A binder for this bacterial CSD domain-containing protein faced a mixed chemical problem. The strands at the site displayed phenylalanine and tyrosine rings, with lysines, an arginine and an aspartate close by, so any partner had to cover an oily surface while accommodating the charges around it.

Target sequence: MPTGTVKFFNTEKGYGFIANEDGSGDNFVHITALERAGMTTLNKDQRVSYDLETDQRGKTAAVNVQPA

The starting design was an 82-residue minibinder that met this surface mainly through its third and fourth helices and the loop between them.

Starting sequence: SNVSAKELERILMELIEEKSRDLSPEEREDLRRAAREVFAETGGRFKSLEEIAEKMVEKLPVDDDVIMKLGEISNALERRVQ

Co-folded model of the target and the binder:
Amino acid sequence: MPTGTVKFFNTEKGYGFIANEDGSGDNFVHITALERAGMTTLNKDQRVSYDLETDQRGKTAAVNVQPA
Amino acid sequence: SNVSAKELERILMELIEEKSRDLSPEEREDLRRAAREVFAETGGRFKSLEEIAEKMVEKLPVDDDVIMKLGEISNALERRVQ
Repeated sequence: MPTGTVKFFNTEKGYGFIANEDGSGDNFVHITALERAGMTTLNKDQRVSYDLETDQRGKTAAVNVQPA
Repeated sequence: SNVSAKELERILMELIEEKSRDLSPEEREDLRRAAREVFAETGGRFKSLEEIAEKMVEKLPVDDDVIMKLGEISNALERRVQ
């Protein structure tokens, strides 16, 4: 299960980025990925767990983000 | 790495052109405009390279493709400048 640290999250725009704990890069996260956990935003340096989802264009995003 | 603000902006603009070829012309211009505005506001002084992407998000339209591309560009910038 991927875990990482929030680099930043812009609540007004509804997206941000999470750095993978293993150093493999950053992942886009949309605010809708927070809904199952009941979160309305993320804070810089917050530790989270998530799934990675890749669309048919090869674009990867963090989904189902939970507190870690 | 000891990169001047002007060189940092030039590298960022180069990466935008290189990485955004799959975006529409309007989407590419959004990225260019956001970058120019961020550098004009900050004078190219940032606490970290991730701050550049953070500030650009504030200036971009709500467009998932553009924001995901910004993530790719930000990763490439960190690799180029480290």

All structures and binding outcomes described here were computed, and none was measured. Each mutant was made from the working design, the best one up to that point, and compared with it.

## Mutant 1: E50→A

E50→A, in the binder's helix 3, left predicted binding about the same. The glutamate had rested against target K7 and formed a salt bridge with target K44. Alanine kept only the K7 contact, which suggested that the bridge contributed little. The edit was not kept.

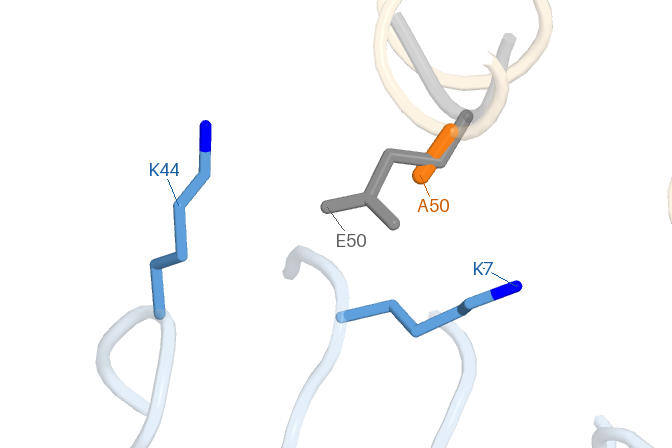
E50→A beside target K7 and K44, with the old side chain gray, the new one orange and target residues blue. Throughout, dashed lines are the polar contacts of just the one model drawn; the description keeps to bonds found in a majority of the models.

## Mutant 2: A53→W

The helix 3 edit A53→W was predicted to impair binding. Alanine's methyl group had sat against target F8, whereas the tryptophan mutant could not be placed reliably. There was probably too little room for a double ring.

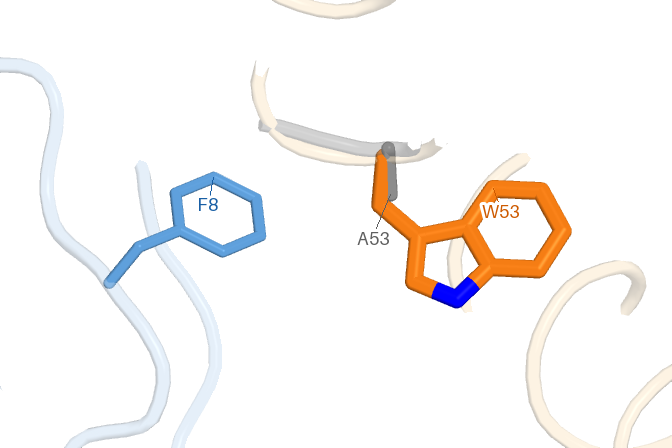
A53→W next to target F8.

## Mutant 3: E72→R

Reversing a charge in helix 4 with E72→R was disfavored by the calculation. The glutamate had paired with target K59, and with arginine the binding geometry became uncertain. Trading attraction for repulsion between two positive side chains was a plausible cause.

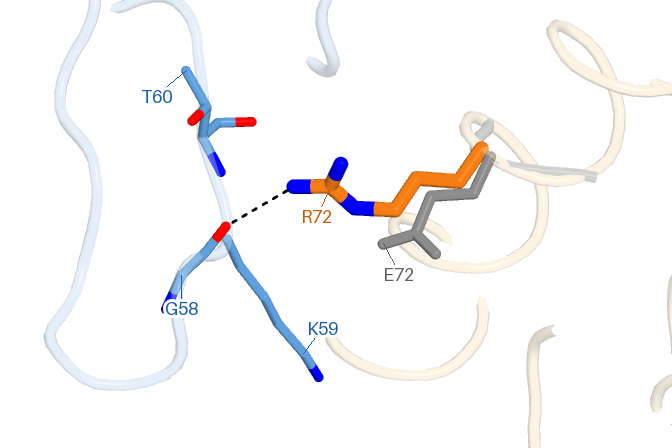
E72→R with target G58, K59 and T60.

## Mutant 4: D63→N

With D63→N, in the loop before helix 4, the modelled interaction got stronger. Aspartate had only grazed target Y15. Asparagine made a backbone hydrogen bond to it, while binder P61 lost its own bond to that residue. Removing a charge from this acidic stretch may have let the loop settle more comfortably. This mutant became the working design.

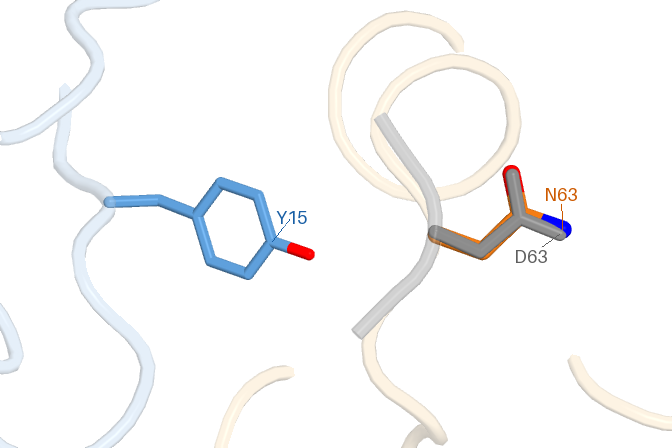
D63→N next to target Y15.

## Mutant 5: L60→H

L60→H, in the same loop, was predicted to bind far worse. Leucine had made a backbone hydrogen bond to target K13, and the mutant had no dependable placement. A backbone bond alone did not explain such dependence on the side chain, though leucine may have helped hold the loop in shape.

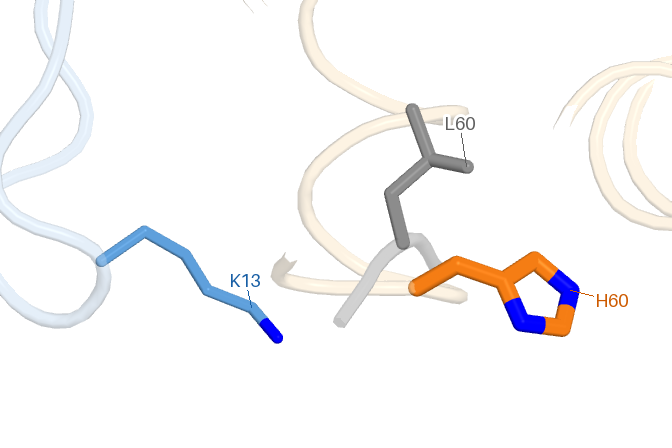
L60→H near target K13, with the mutant laid onto the earlier design's pose.

## Mutant 6: D64→P

D64→P, at the start of helix 4, was computed to be strongly unfavorable. The aspartate had only brushed target Y15, F28 and H30, yet replacing it left the complex poorly defined. Proline restricts the backbone and lacks an amide hydrogen, so it may have distorted the junction of loop and helix.

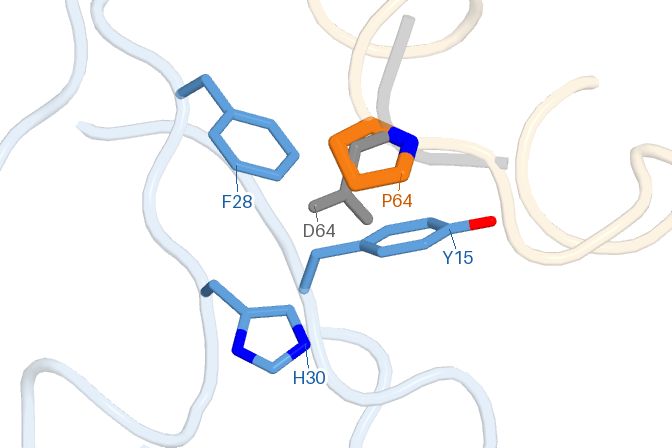
D64→P with target Y15, F28 and H30.

## Mutant 7: M68→Q

The modelled interaction got weaker with M68→Q in helix 4. Methionine had lain against target F28, K59 and T60, and glutamine reached only the first two. Its polar amide was probably a poorer partner for the phenylalanine ring as well.

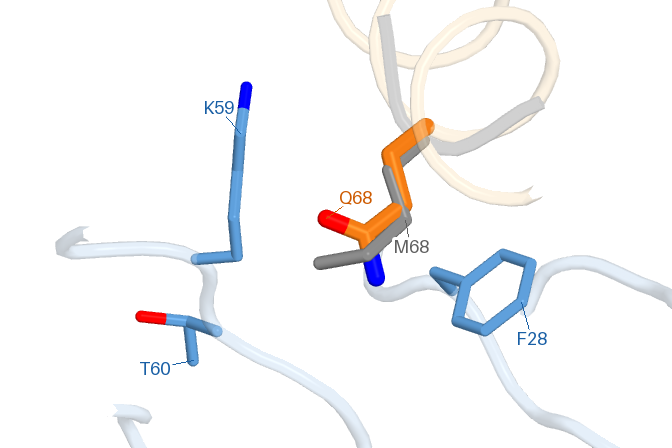
M68→Q with target F28, K59 and T60.

## Mutant 8: L60→H and I67→M

Combining L60→H in the loop with I67→M in helix 4 was predicted to impair binding. Histidine made no lasting contact, giving up the backbone bond to target K13. Methionine kept isoleucine's contacts with target Y15 and F28 but missed F17. Binder A53 also parted from target F8, and binder V57 from target N10. L60→H had been unfavorable alone, but the separate effect of I67→M remained unknown.

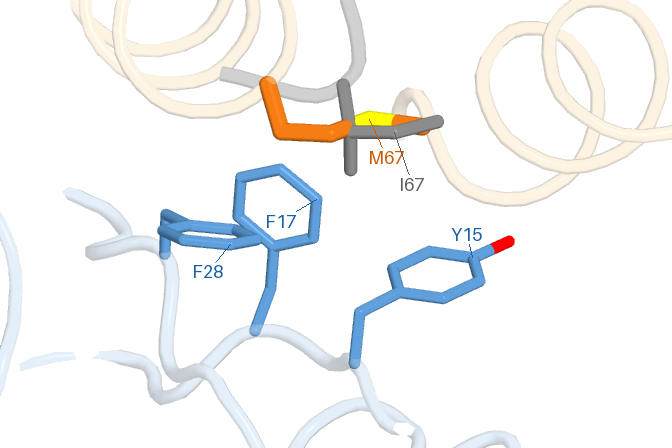
I67→M with target Y15, F17 and F28.

## Mutant 9: L60→H and S74→Y

The pairing of L60→H with S74→Y in helix 4 was heavily disfavored by the calculation. Serine had made no consistent contact with the target, and no trustworthy arrangement emerged for the double mutant. Because L60→H alone had behaved similarly, the result said little about tyrosine.

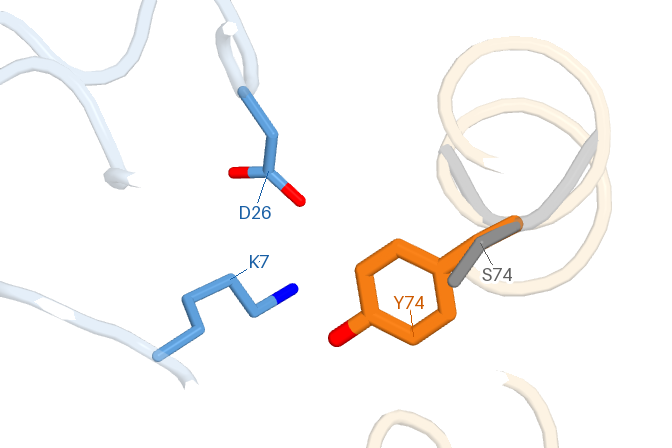
S74→Y near target K7 and D26, with the mutant laid onto the earlier design's pose.

## Mutant 10: E54→V

E54→V, in helix 3, was predicted to bind worse. Both side chains leaned on target F8, so the contacts did not explain the difference. Valine's poorer fit to a helical backbone or the loss of charge may have contributed.

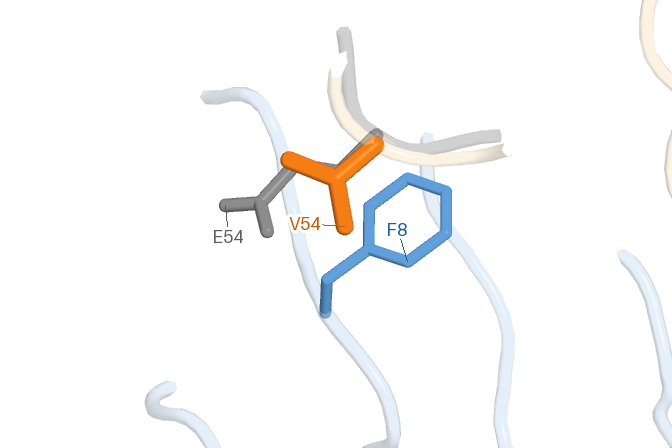
E54→V next to target F8.

## Mutant 11: M68→Q and G71→L

Together, the helix 4 edits M68→Q and G71→L were predicted to improve binding greatly. Glycine had scarcely reached target F17, whereas leucine nestled against target F17, D26, N27 and F28. Glutamine retained only target F28 from methionine's contacts. Target K59 exchanged its salt bridge with binder D22 for one with binder E72, and binder I67 lost touch with target F17.

Since M68→Q alone had been unfavorable, the gain most likely came from leucine filling a gap over the aromatic rings. Both edits entered the working design.

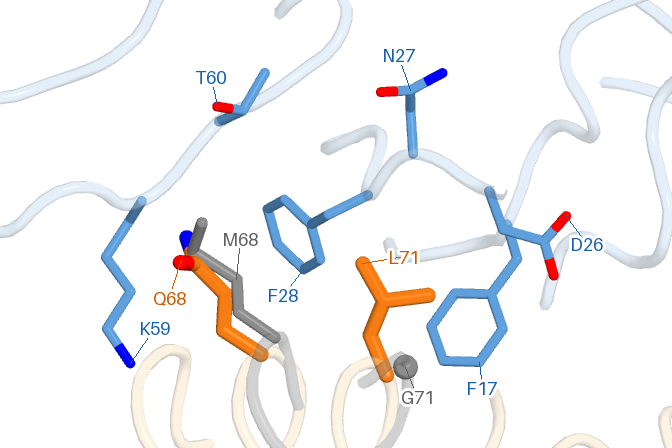
M68→Q and G71→L with target F17, D26, N27, F28, K59 and T60.

## Mutant 12: I67→W

I67→W, in helix 4, made the modelled interaction much weaker. Tryptophan still met target Y15 and F28 and added K13, but binder N63 lost its backbone hydrogen bond to target Y15. The bulky ring may have gained its extra reach by displacing the neighboring loop.

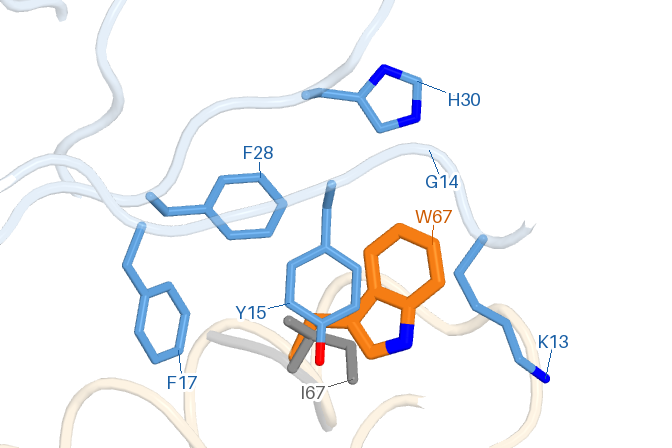
I67→W with target K13, G14, Y15, F17, F28 and H30.

## Mutant 13: E50→F

E50→F, in helix 3, was computed to be unfavorable. Phenylalanine touched target K7, F8 and F17 but could not form the salt bridge to target K44. Binder A53 lost contact with target F8, and binder E78 its bridge to target K7. Alanine had shed the K44 bridge without evident cost, so disturbance of these neighbors was the likelier explanation.

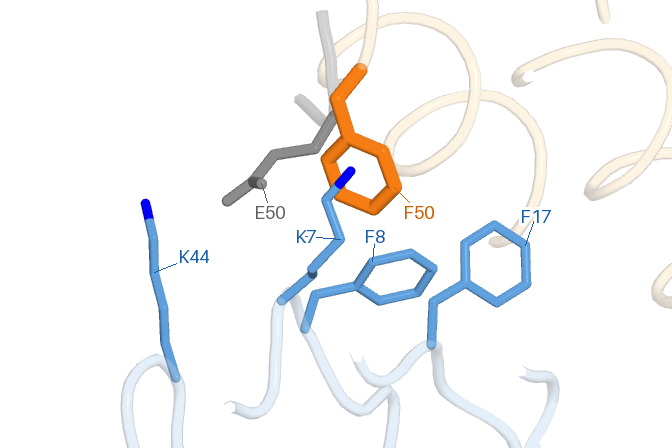
E50→F with target K7, F8, F17 and K44.

## Mutant 14: E54→F

One helical turn along, E54→F was also disfavored by the calculation. The new ring contacted target F8, as glutamate had, leaving no obvious cause in the contacts. With two hydrophobic replacements now unfavorable, glutamate's charge or flexibility seemed to matter on this lysine-rich face.

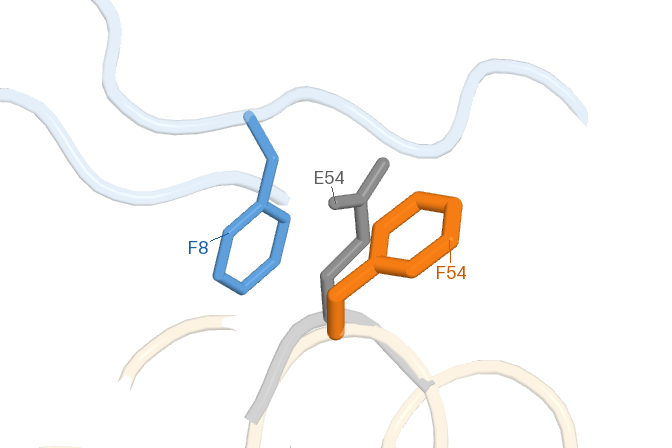
E54→F next to target F8.

## Mutant 15: E78→Y

E78→Y, late in helix 4, was predicted to impair binding. Glutamate had formed a salt bridge with target K7 while lying near the negative target D26. Tyrosine found no stable partner, and the bridge from binder E50 to target K44 also disappeared. The lost attraction apparently outweighed any relief from repulsion.

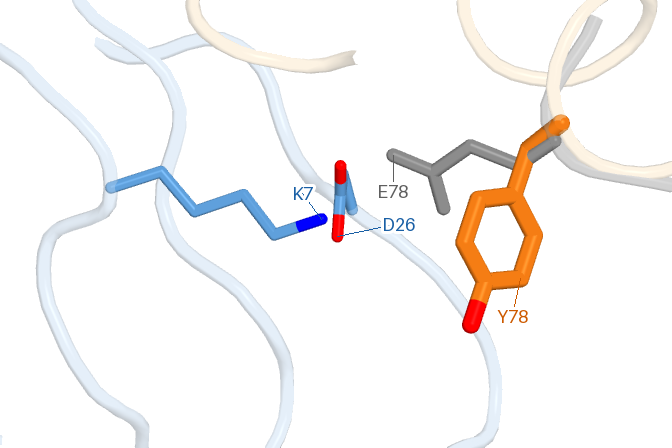
E78→Y with target K7 and D26.

## Mutant 16: E50→N

The modelled interaction was essentially unchanged by E50→N in helix 3. Asparagine stayed against target K7 and hydrogen-bonded to it, while the bridge to target K44 was lost. As with alanine, a modest neutral side chain seemed sufficient here. The working design kept its glutamate.

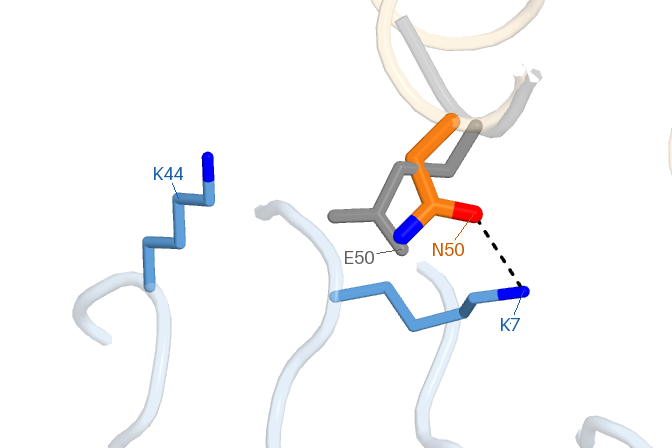
E50→N with target K7 and K44.

## Mutant 17: S74→Y

On its own, S74→Y in helix 4 was computed to be favorable. Serine had only skimmed target F17, while tyrosine lay against that ring and hydrogen-bonded to target K7. An aromatic ring with a polar tip plausibly suited this boundary between oily and charged surface. Binder E58 also gained a backbone bond to target K13, and binder D64 and L70 settled against target Y15 and F17, respectively. The edit was carried forward.

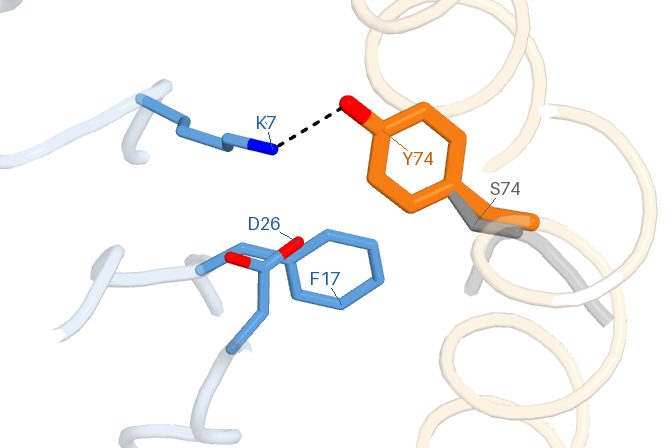
S74→Y with target K7, F17 and D26.

## Mutant 18: L71→G

Restoring glycine in helix 4 with L71→G gave a mutant predicted to bind far worse. Leucine's contacts with target F17, D26, N27 and F28 shrank to a glancing touch on F17. Binder Q68 picked up target K59, but binder A53 lost target F17, and binder E58 and V62 lost their contacts with target K13. This reversal isolated leucine's contribution and suggested that it steadied the wider interface.

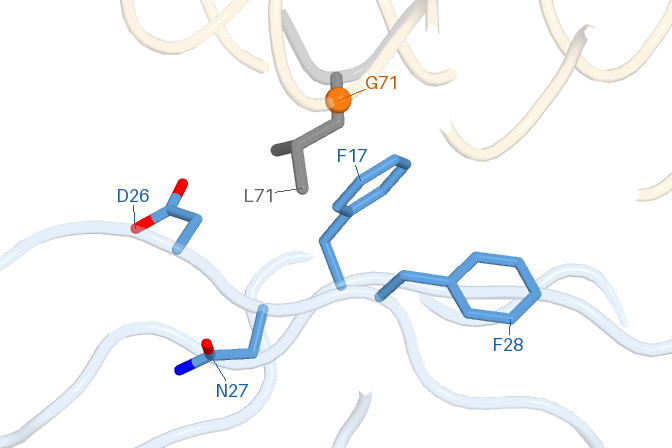
L71→G with target F17, D26, N27 and F28.

## Mutant 19: E54→G

E54→G, in helix 3, was predicted to impair binding severely. Contact with target F8 nearly vanished, and binder E58 lost its backbone bond to target K13. Beyond removing the charge, as valine and phenylalanine had, glycine gave up packing and probably loosened the helix.

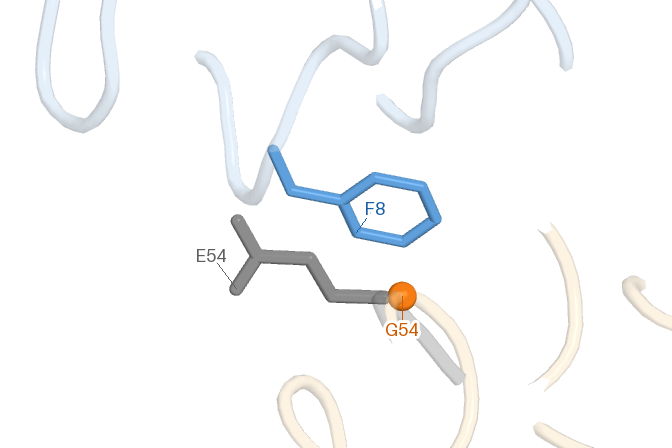
E54→G next to target F8.

## The final design and what the target wants

The best design overall was mutant 17, which carried D63→N, M68→Q, G71→L and S74→Y. It was predicted to bind far better than the start, with a confidently modelled interface.

Final sequence: SNVSAKELERILMELIEEKSRDLSPEEREDLRRAAREVFAETGGRFKSLEEIAEKMVEKLPVNDDVIQKLLEIYNALERRVQ

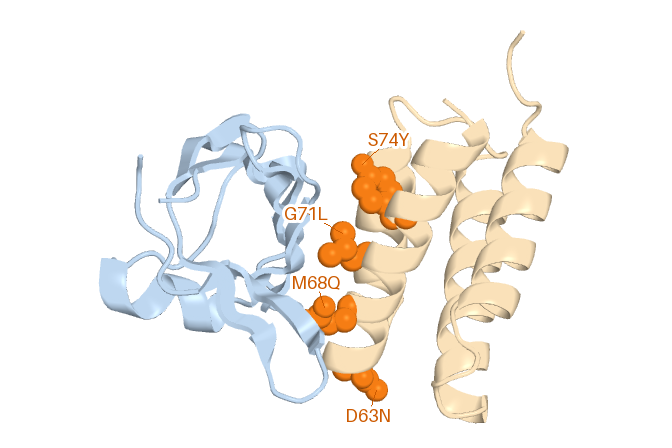
The final complex, with the target pale blue, the binder pale orange and side chains that differ from the start as orange spheres.

The predictions favored covering target F8, Y15, F17 and F28 with side chains sized to the available space. On the binder, that meant leucine at 71 above all, with tyrosine at 74 reaching both a ring and a lysine, isoleucine at 67 and a small alanine at 53. Glutamine at 68 came along with the leucine and was never shown to help by itself.

Around that core, the calculations favored a binder loop with L60 and N63, which made backbone hydrogen bonds to target K13 and Y15. They also preferred glutamate at binder positions 54 and 78, and at 72 over arginine in the starting design, while position 50 accepted alanine or asparagine. The choices to avoid, as predicted, were large rings at 50, 53, 54, 67 or 78, histidine at 60, proline at 64, valine at 54, and glycine at 54 or 71. Added bulk was favored where a small residue had left the aromatic surface within reach, but touching more of the target was no guarantee of better predicted binding.